Substitutions in a minibinder against an Anoxynatronum DNA alkylation repair protein

The target is a DNA alkylation repair protein from Anoxynatronum, possibly a single domain of it.

Target sequence: MGKKILRCTIVPAEISLPSDILEIADILLMDQDDLVRKGYGWMLKAASEAHQQEIHDYVMKRKTEMPRTSLRYAIEKMPKELKAAAMEK

Starting binder sequence: QNNNSSSKSKRALKRKIVRRFFIILATISASTTKSTKIKALKKAIKQLKKMFKEVKAAEPDDDDDDDDPDNPVFILKIILRLLEKLLEAIEKQ

Folding the sequences together gives this model.
Amino acid sequence: MGKKILRCTIVPAEISLPSDILEIADILLMDQDDLVRKGYGWMLKAASEAHQQEIHDYVMKRKTEMPRTSLRYAIEKMPKELKAAAMEK
Amino acid sequence: QNNNSSSKSKRALKRKIVRRFFIILATISASTTKSTKIKALKKAIKQLKKMFKEVKAAEPDDDDDDDDPDNPVFILKIILRLLEKLLEAIEKQ
């Protein structure tokens, strides 16, 4: 208990994907600011390197509401099949 | 290929920024009350604003007009904006 493991790697693989990341995206989902859209899209992309399925599921759930900028950022590193599903209307 | 140190330098800086961001997220997640979340966010924004000034001073020609997610200046700009908006949303709760 009381472990400080975050300094071990640059990849967030050891960080469980907390509901907080998805909660943050939900809070900001409809923000009109282009930088906010890029910001949470980028956050989802970074998390997807270790939690691809969870991020893809979230994107699929929100894709009709999510700005295209945010969506494009979030799925950038995903396999072609997952990207195609997310980009489909 | 002339100057691999510039490319390595930007990659190392990007990695530092990403690591710092996820440490900030972990700190906010560990905060159990609205008040402690607000304090953590304000502290994180202050720290990242300082880093942003340092990075801009070191690379004055890096324009945030460029939507390059490999650009450390751009990444810091979007992280700062995201955290500022998150703080605003939490304060309104």
């Amino acid at each position: 208990m009381g472990k400080k493991i975050l300094r071990c790697t640059i990849v967030p693989a050891e960080i469980s994907l907390p509901s907080d990341i998805l909660e943050i995206a939900d809070i900001l989902l409809m923000d009109q600011d282009d930088l906010v859209r890029k910001g949470y899209g980028w956050m989802l992309k970074a998390a997807s390197e270790a939690h691809q399925q969870e991020i893809h599921d979230y994107v699929m759930k929100r894709k009709t509401e999510m700005p295209r900028t945010s969506l494009r950022y979030a799925i950038e590193k995903m396999p072609k099949e997952l990207k195609a599903a997310a980009m489909e209307k | 290929q002339n100057n691999n140190s510039s490319s390595k330098s930007k990659r190392a800086l990007k990695r530092k920024i990403v690591r710092r961001f996820f440490i900030i997220l972990a700190t906010i997640s560990a905060s159990t009350t609205k008040s402690t979340k607000i304090k953590a966010l304000k502290k994180a924004i202050k720290q990242l604003k300082k880093m942003f000034k340092e990075v801009k001073a070191a690379e004055p020609d890096d324009d945030d007009d460029d939507d390059d997610p490999d650009n450390p200046v751009f990444i810091l700009k979007i992280i700062l904006r995201l955290l500022e908006k998150l703080l605003e949303a939490i304060e309104k709760q």

All structures and effects on binding described here are a model's predictions, plausible estimates rather than measurements.

The first variant changed Leu25 to His in the binder's first helix, where the leucine grazed the target's Ile21, Ile24 and Met43. Predicted affinity fell sharply. The histidine lay against target Pro18 and Ile21, and its polar ring probably suited this hydrophobic patch poorly. The starting sequence remained the working design.

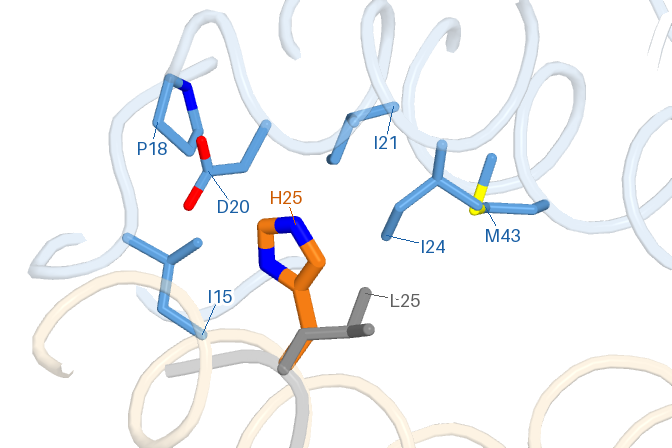
Binder Leu25 to His near target Pro18, Ile21, Ile24 and Met43, with the old side chain gray, the new one orange and target residues blue. Each close-up shows one of several predicted models, with close polar atoms joined by dashes; a bond that most other predictions lack is treated as absent in the text.

Leu86, in the binder's third helix, rested against target Ile24 and was changed to Glu. This was predicted to impair binding severely. The model could not place the variant reliably, but a charged group beside a nonpolar side chain is a likely cause.

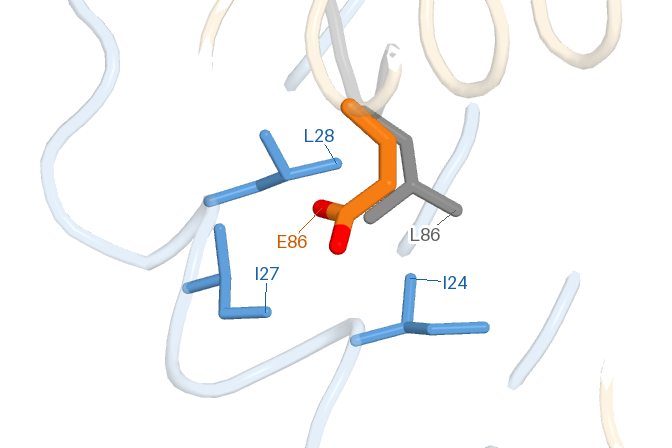
Leu86 to Glu, overlaid on the working design's pose, with target Ile24, Ile27 and Leu28.

One residue earlier, binder Lys85 touched target Val36 and formed a salt bridge with Asp31. Changing Lys85 to Tyr greatly lowered predicted affinity. No dependable binding arrangement emerged, perhaps because a neutral ring cannot replace the charge pairing.

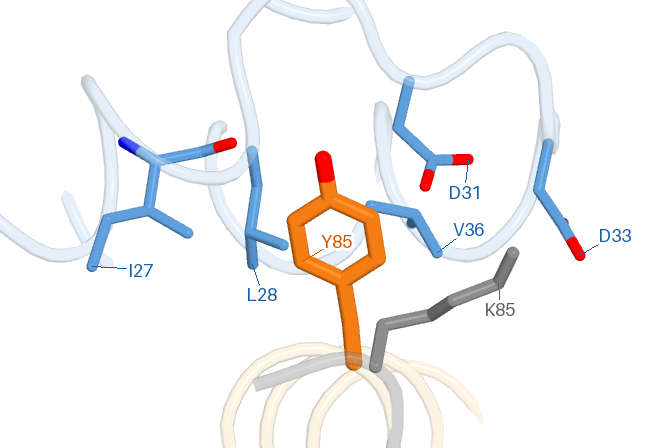
Lys85 to Tyr, overlaid on the working design's pose, with target Asp31, Asp33 and Val36.

Arg19 to Ala shortened a side chain in the binder's first helix that only brushed target Ile10. The variant underperformed in silico. Alanine made no lasting target contact, and binder Ser29 lost its hydrogen bond to target Asp20, although binder Ile78 and Arg81 picked up target Leu35 and Val36, respectively. The binder may have shifted slightly without a large side chain here.

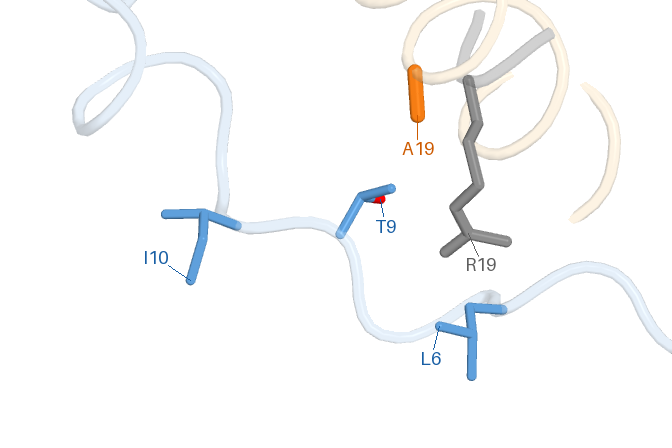
Arg19 to Ala, with target Leu6, Thr9 and Ile10.

Ile78 to Val removed one carbon from a residue in the binder's third helix that sat against target Lys38, Gly39 and Trp42. Predicted binding was much weaker, and the variant's placement was uncertain. Glycine leaves room on a helix surface, and isoleucine may have been filling that space more completely than valine could.

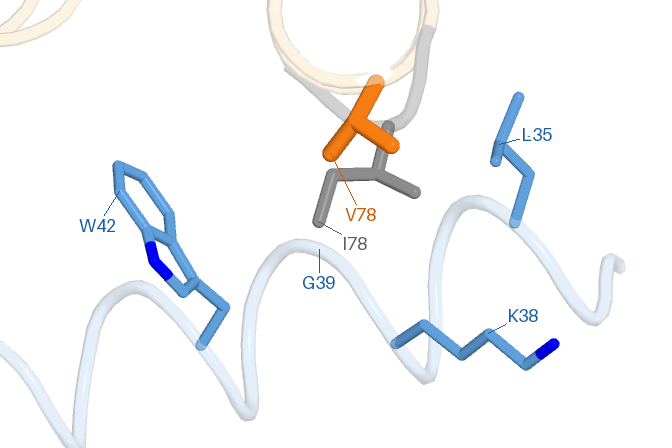
Ile78 to Val, with target Leu35, Lys38, Gly39 and Trp42.

A turn further along, binder Arg81 lay against target Leu35 and made a salt bridge with Asp33. Arg81 to Asn was predicted to diminish binding greatly. The model found no convincing complex. Asparagine is short and neutral, so it presumably supplied neither the reach nor the charge.

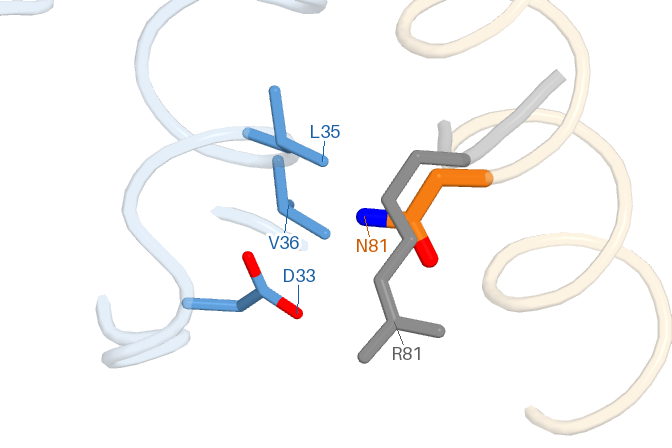
Arg81 to Asn, with target Asp33, Leu35 and Val36.

Leu86 to Val put a smaller hydrophobic residue at the binder's contact with target Ile24. Predicted affinity was far lower. Valine still touched Ile24, and binder Phe22 and Leu82 gained target Val11 and Met43, respectively, so the contacts do not explain the drop. Valine's shorter reach or weaker preference for helices may have mattered.

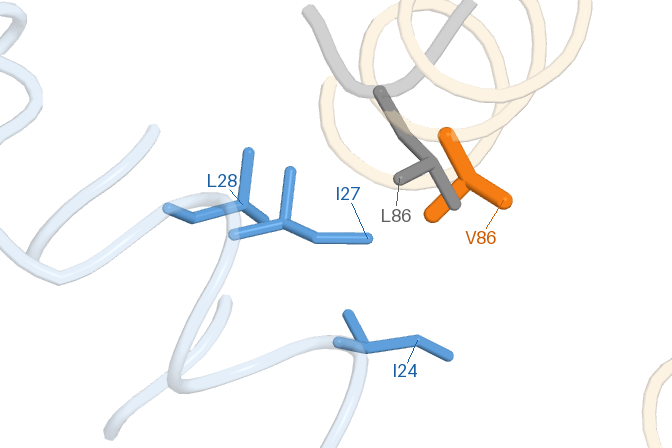
Leu86 to Val, with target Ile24, Ile27 and Leu28.

Near the start of the binder's third helix, Ile75 leaned on target Trp42. The Ile75 to Val substitution was predicted to impair binding. Valine still met the tryptophan, but binder Ile78 no longer did, suggesting that the smaller side chain loosened the cluster around that ring.

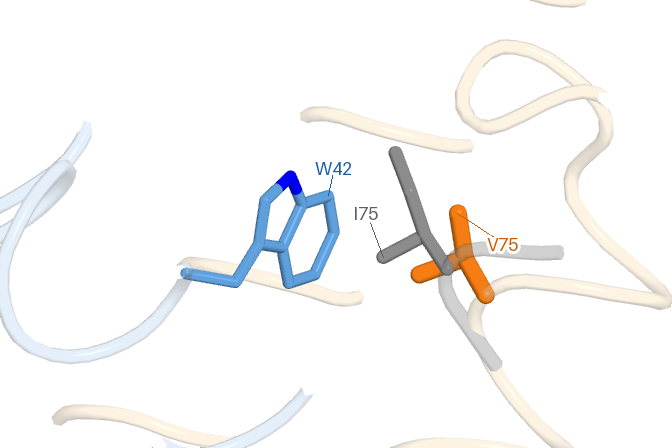
Ile75 to Val, with target Trp42.

Binder Leu82 nestled against target Leu28, Gly39 and Tyr40. With Leu82 changed to Phe, the variant underperformed badly in silico. Its position on the target could not be trusted, and the rigid ring may simply have been the wrong shape for this site.

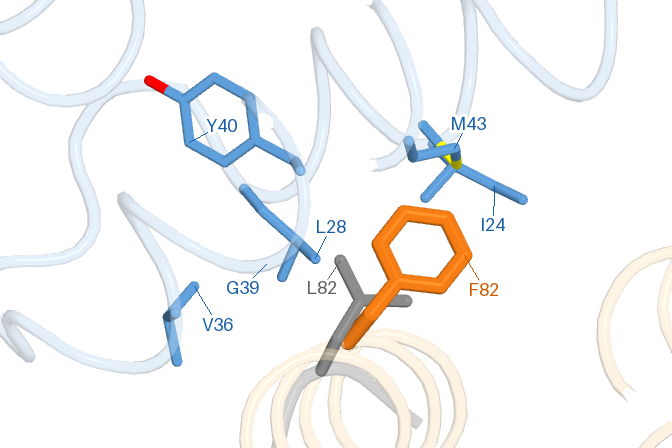
Leu82 to Phe, overlaid on the working design's pose, with target Leu28, Gly39 and Tyr40.

Phe22 to Tyr added a hydroxyl to a ring in the binder's first helix that contacted target Pro12, Ile15 and Ala46. Predicted affinity was essentially unchanged. Tyrosine stayed against Ala46 and hydrogen bonded to its backbone, but gave up the other contacts. Gain and loss may have cancelled, and the working design kept phenylalanine.

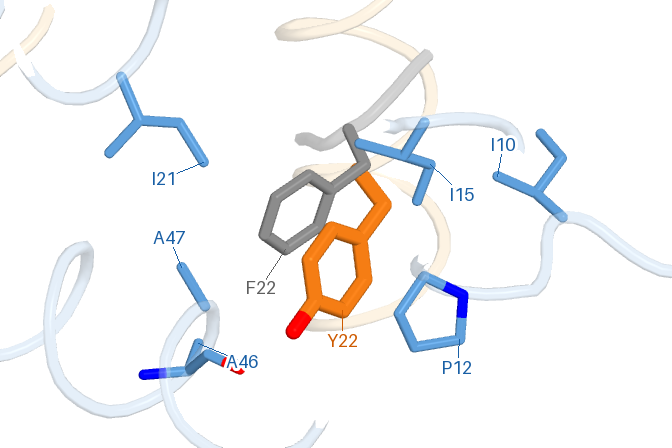
Phe22 to Tyr, with target Pro12, Ile15 and Ala46.

Leu82 to Ile moved the branch point of the binder side chain facing target Leu28, Gly39 and Tyr40. Predicted affinity decreased steeply. Isoleucine kept Leu28 and Gly39 but lost Tyr40, and binder Ile78 lost target Trp42, while new contacts elsewhere evidently did not compensate. Together with the phenylalanine result, this suggests that the site selects for leucine's shape as well as its hydrophobicity.

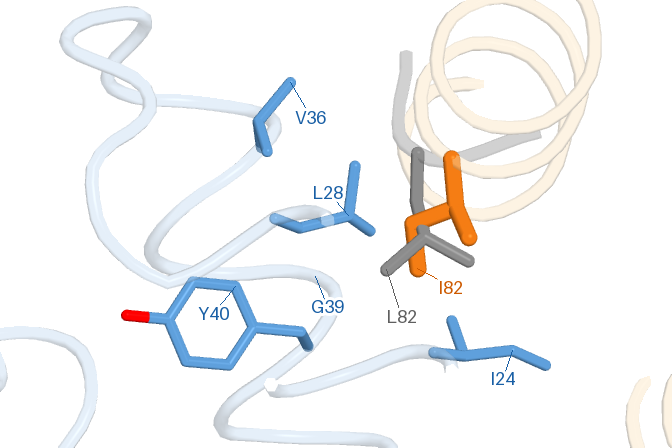
Leu82 to Ile, with target Leu28, Val36, Gly39 and Tyr40.

In the binder's third helix, Phe74 lay along target Lys38. Phe74 to Asn was predicted to weaken binding markedly, and the model gave no reliable arrangement. An aromatic face can cover a lysine's long carbon chain, which a small amide probably could not do.

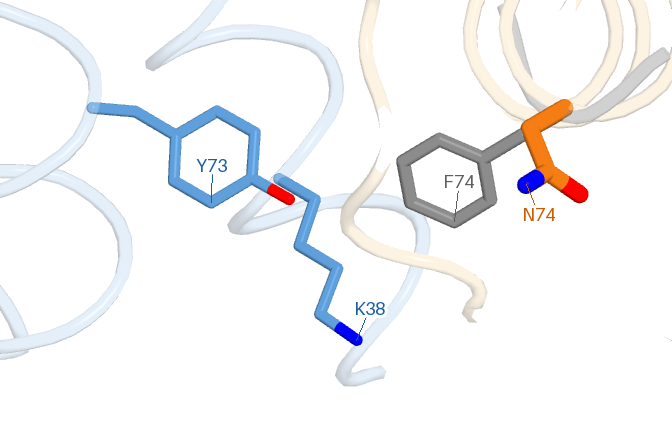
Phe74 to Asn, overlaid on the working design's pose, with target Lys38 and Tyr73.

Arg81 to Leu placed a hydrophobic residue where the binder had met target Asp33 and Leu35. Predicted affinity was much lower, with the variant's placement again in doubt. Since neither a polar nor a nonpolar neutral residue served here, the salt bridge to Asp33 was likely important.

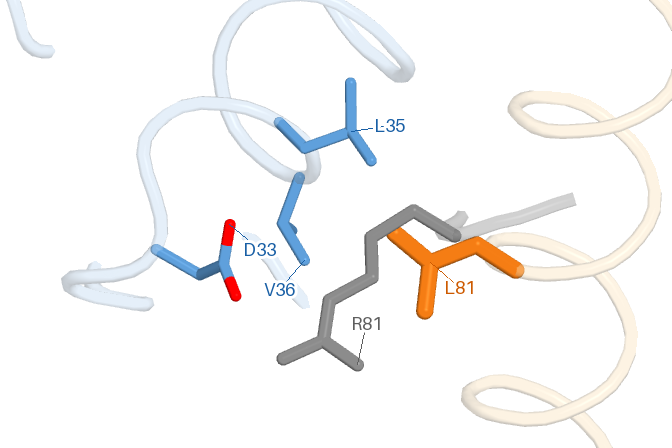
Arg81 to Leu, with target Asp33, Leu35 and Val36.

Lys85 to Arg altered the binder residue that paired with target Asp31 and touched Val36. This variant outperformed the working design in silico. Arginine kept the Val36 contact and formed salt bridges with both Asp31 and Asp33, while binder Phe22 gained target Val11. The broad guanidinium group probably served the two acids better than lysine's single amine. This variant became the working design.

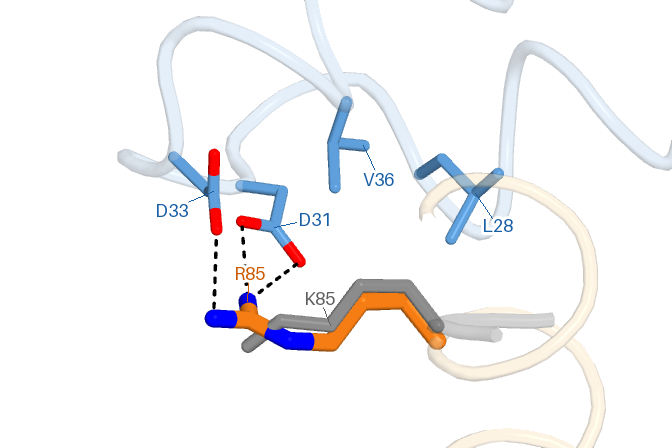
Lys85 to Arg, with target Asp31, Asp33 and Val36.

With Arg85 in place, Ile75 to Leu reshaped the binder side chain resting on target Trp42. The substitution was predicted to boost binding strongly. Leucine retained that contact, and Pro69 in the binder's loop now met target Trp42 and Tyr73, although binder Leu25 lost target Met43. Leucine branches further from the backbone than isoleucine or valine, which may have let the loop settle against the tryptophan. Leu75 was carried forward into the working design.

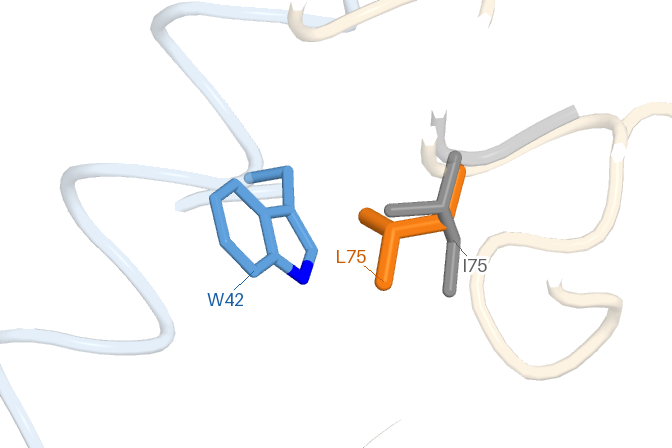
Ile75 to Leu, with target Trp42.

In this background binder Arg19 only skimmed target Thr9, and it was changed to Tyr. Predicted binding stayed about level. Tyrosine made a similarly marginal contact with target Cys8. Given the earlier loss with alanine, bulk may matter more than charge here. The substitution was not kept.

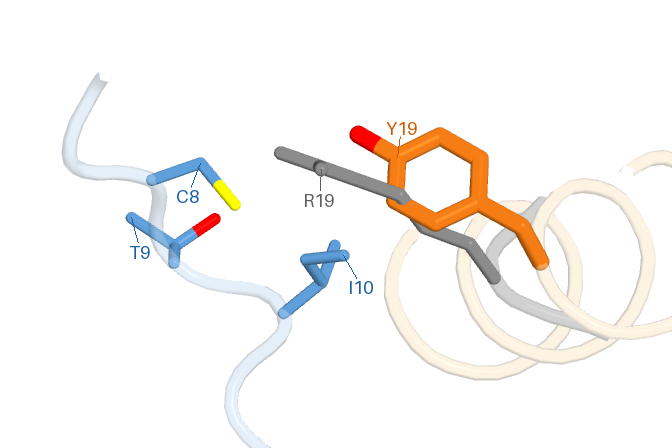
Arg19 to Tyr, with target Cys8, Thr9 and Ile10.

Ala58 to Arg changed a residue in the binder's second helix that had no persistent contact with the target. Predicted affinity hardly moved. Arginine did not engage the target either, which likely explains the result, although binder Phe22 picked up target Ile10. The working design kept alanine.

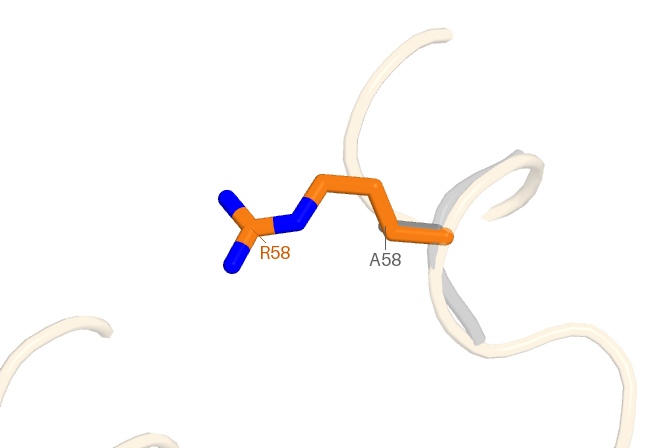
Ala58 to Arg, with no target residue close enough to be drawn.

The best design overall carried Lys85 to Arg and Ile75 to Leu. Its predicted affinity was far higher than that of the starting sequence, and its interface was modelled with confidence.

Final binder sequence: QNNNSSSKSKRALKRKIVRRFFIILATISASTTKSTKIKALKKAIKQLKKMFKEVKAAEPDDDDDDDDPDNPVFLLKIILRLLERLLEAIEKQ

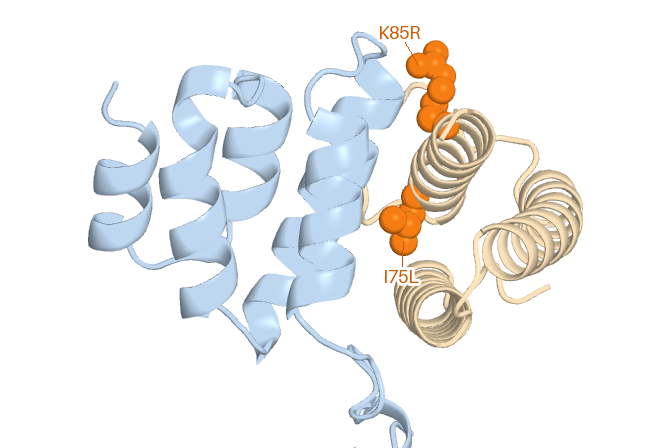
The final complex, with the target pale blue, the binder pale orange and the substituted side chains Leu75 and Arg85 as orange spheres.

For this target, the predictions favor a closely fitted hydrophobic core. Target Trp42 was surrounded by binder Val18, Phe21, Pro69, Leu75, Ile78 and Ile79, and among the residues tried, leucine did best at 75 and isoleucine at 78. Leucine was also preferred at binder position 82, against target Leu28, Gly39, Tyr40 and Met43, at 86, against target Ile24 and Ile27, and at 25. Phenylalanine was favored at binder position 74, while either phenylalanine or tyrosine served at 22.

Beside that core, the predictions favor long, positively charged side chains, with binder Arg81 and Arg85 meeting the target's acidic loop at Asp31 and Asp33. Binder Asp67 paired with target Lys38 and binder Ser29 with target Asp20, though neither was substituted. The predictions argue against neutral residues at binder positions 81 and 85, polar ones at 25, 74 and 86, valine at 75, 78 and 86, isoleucine or phenylalanine at 82, and alanine at 19. Even a single carbon removed or moved in the core could change predicted binding greatly, whereas adding a charge away from the interface made little difference.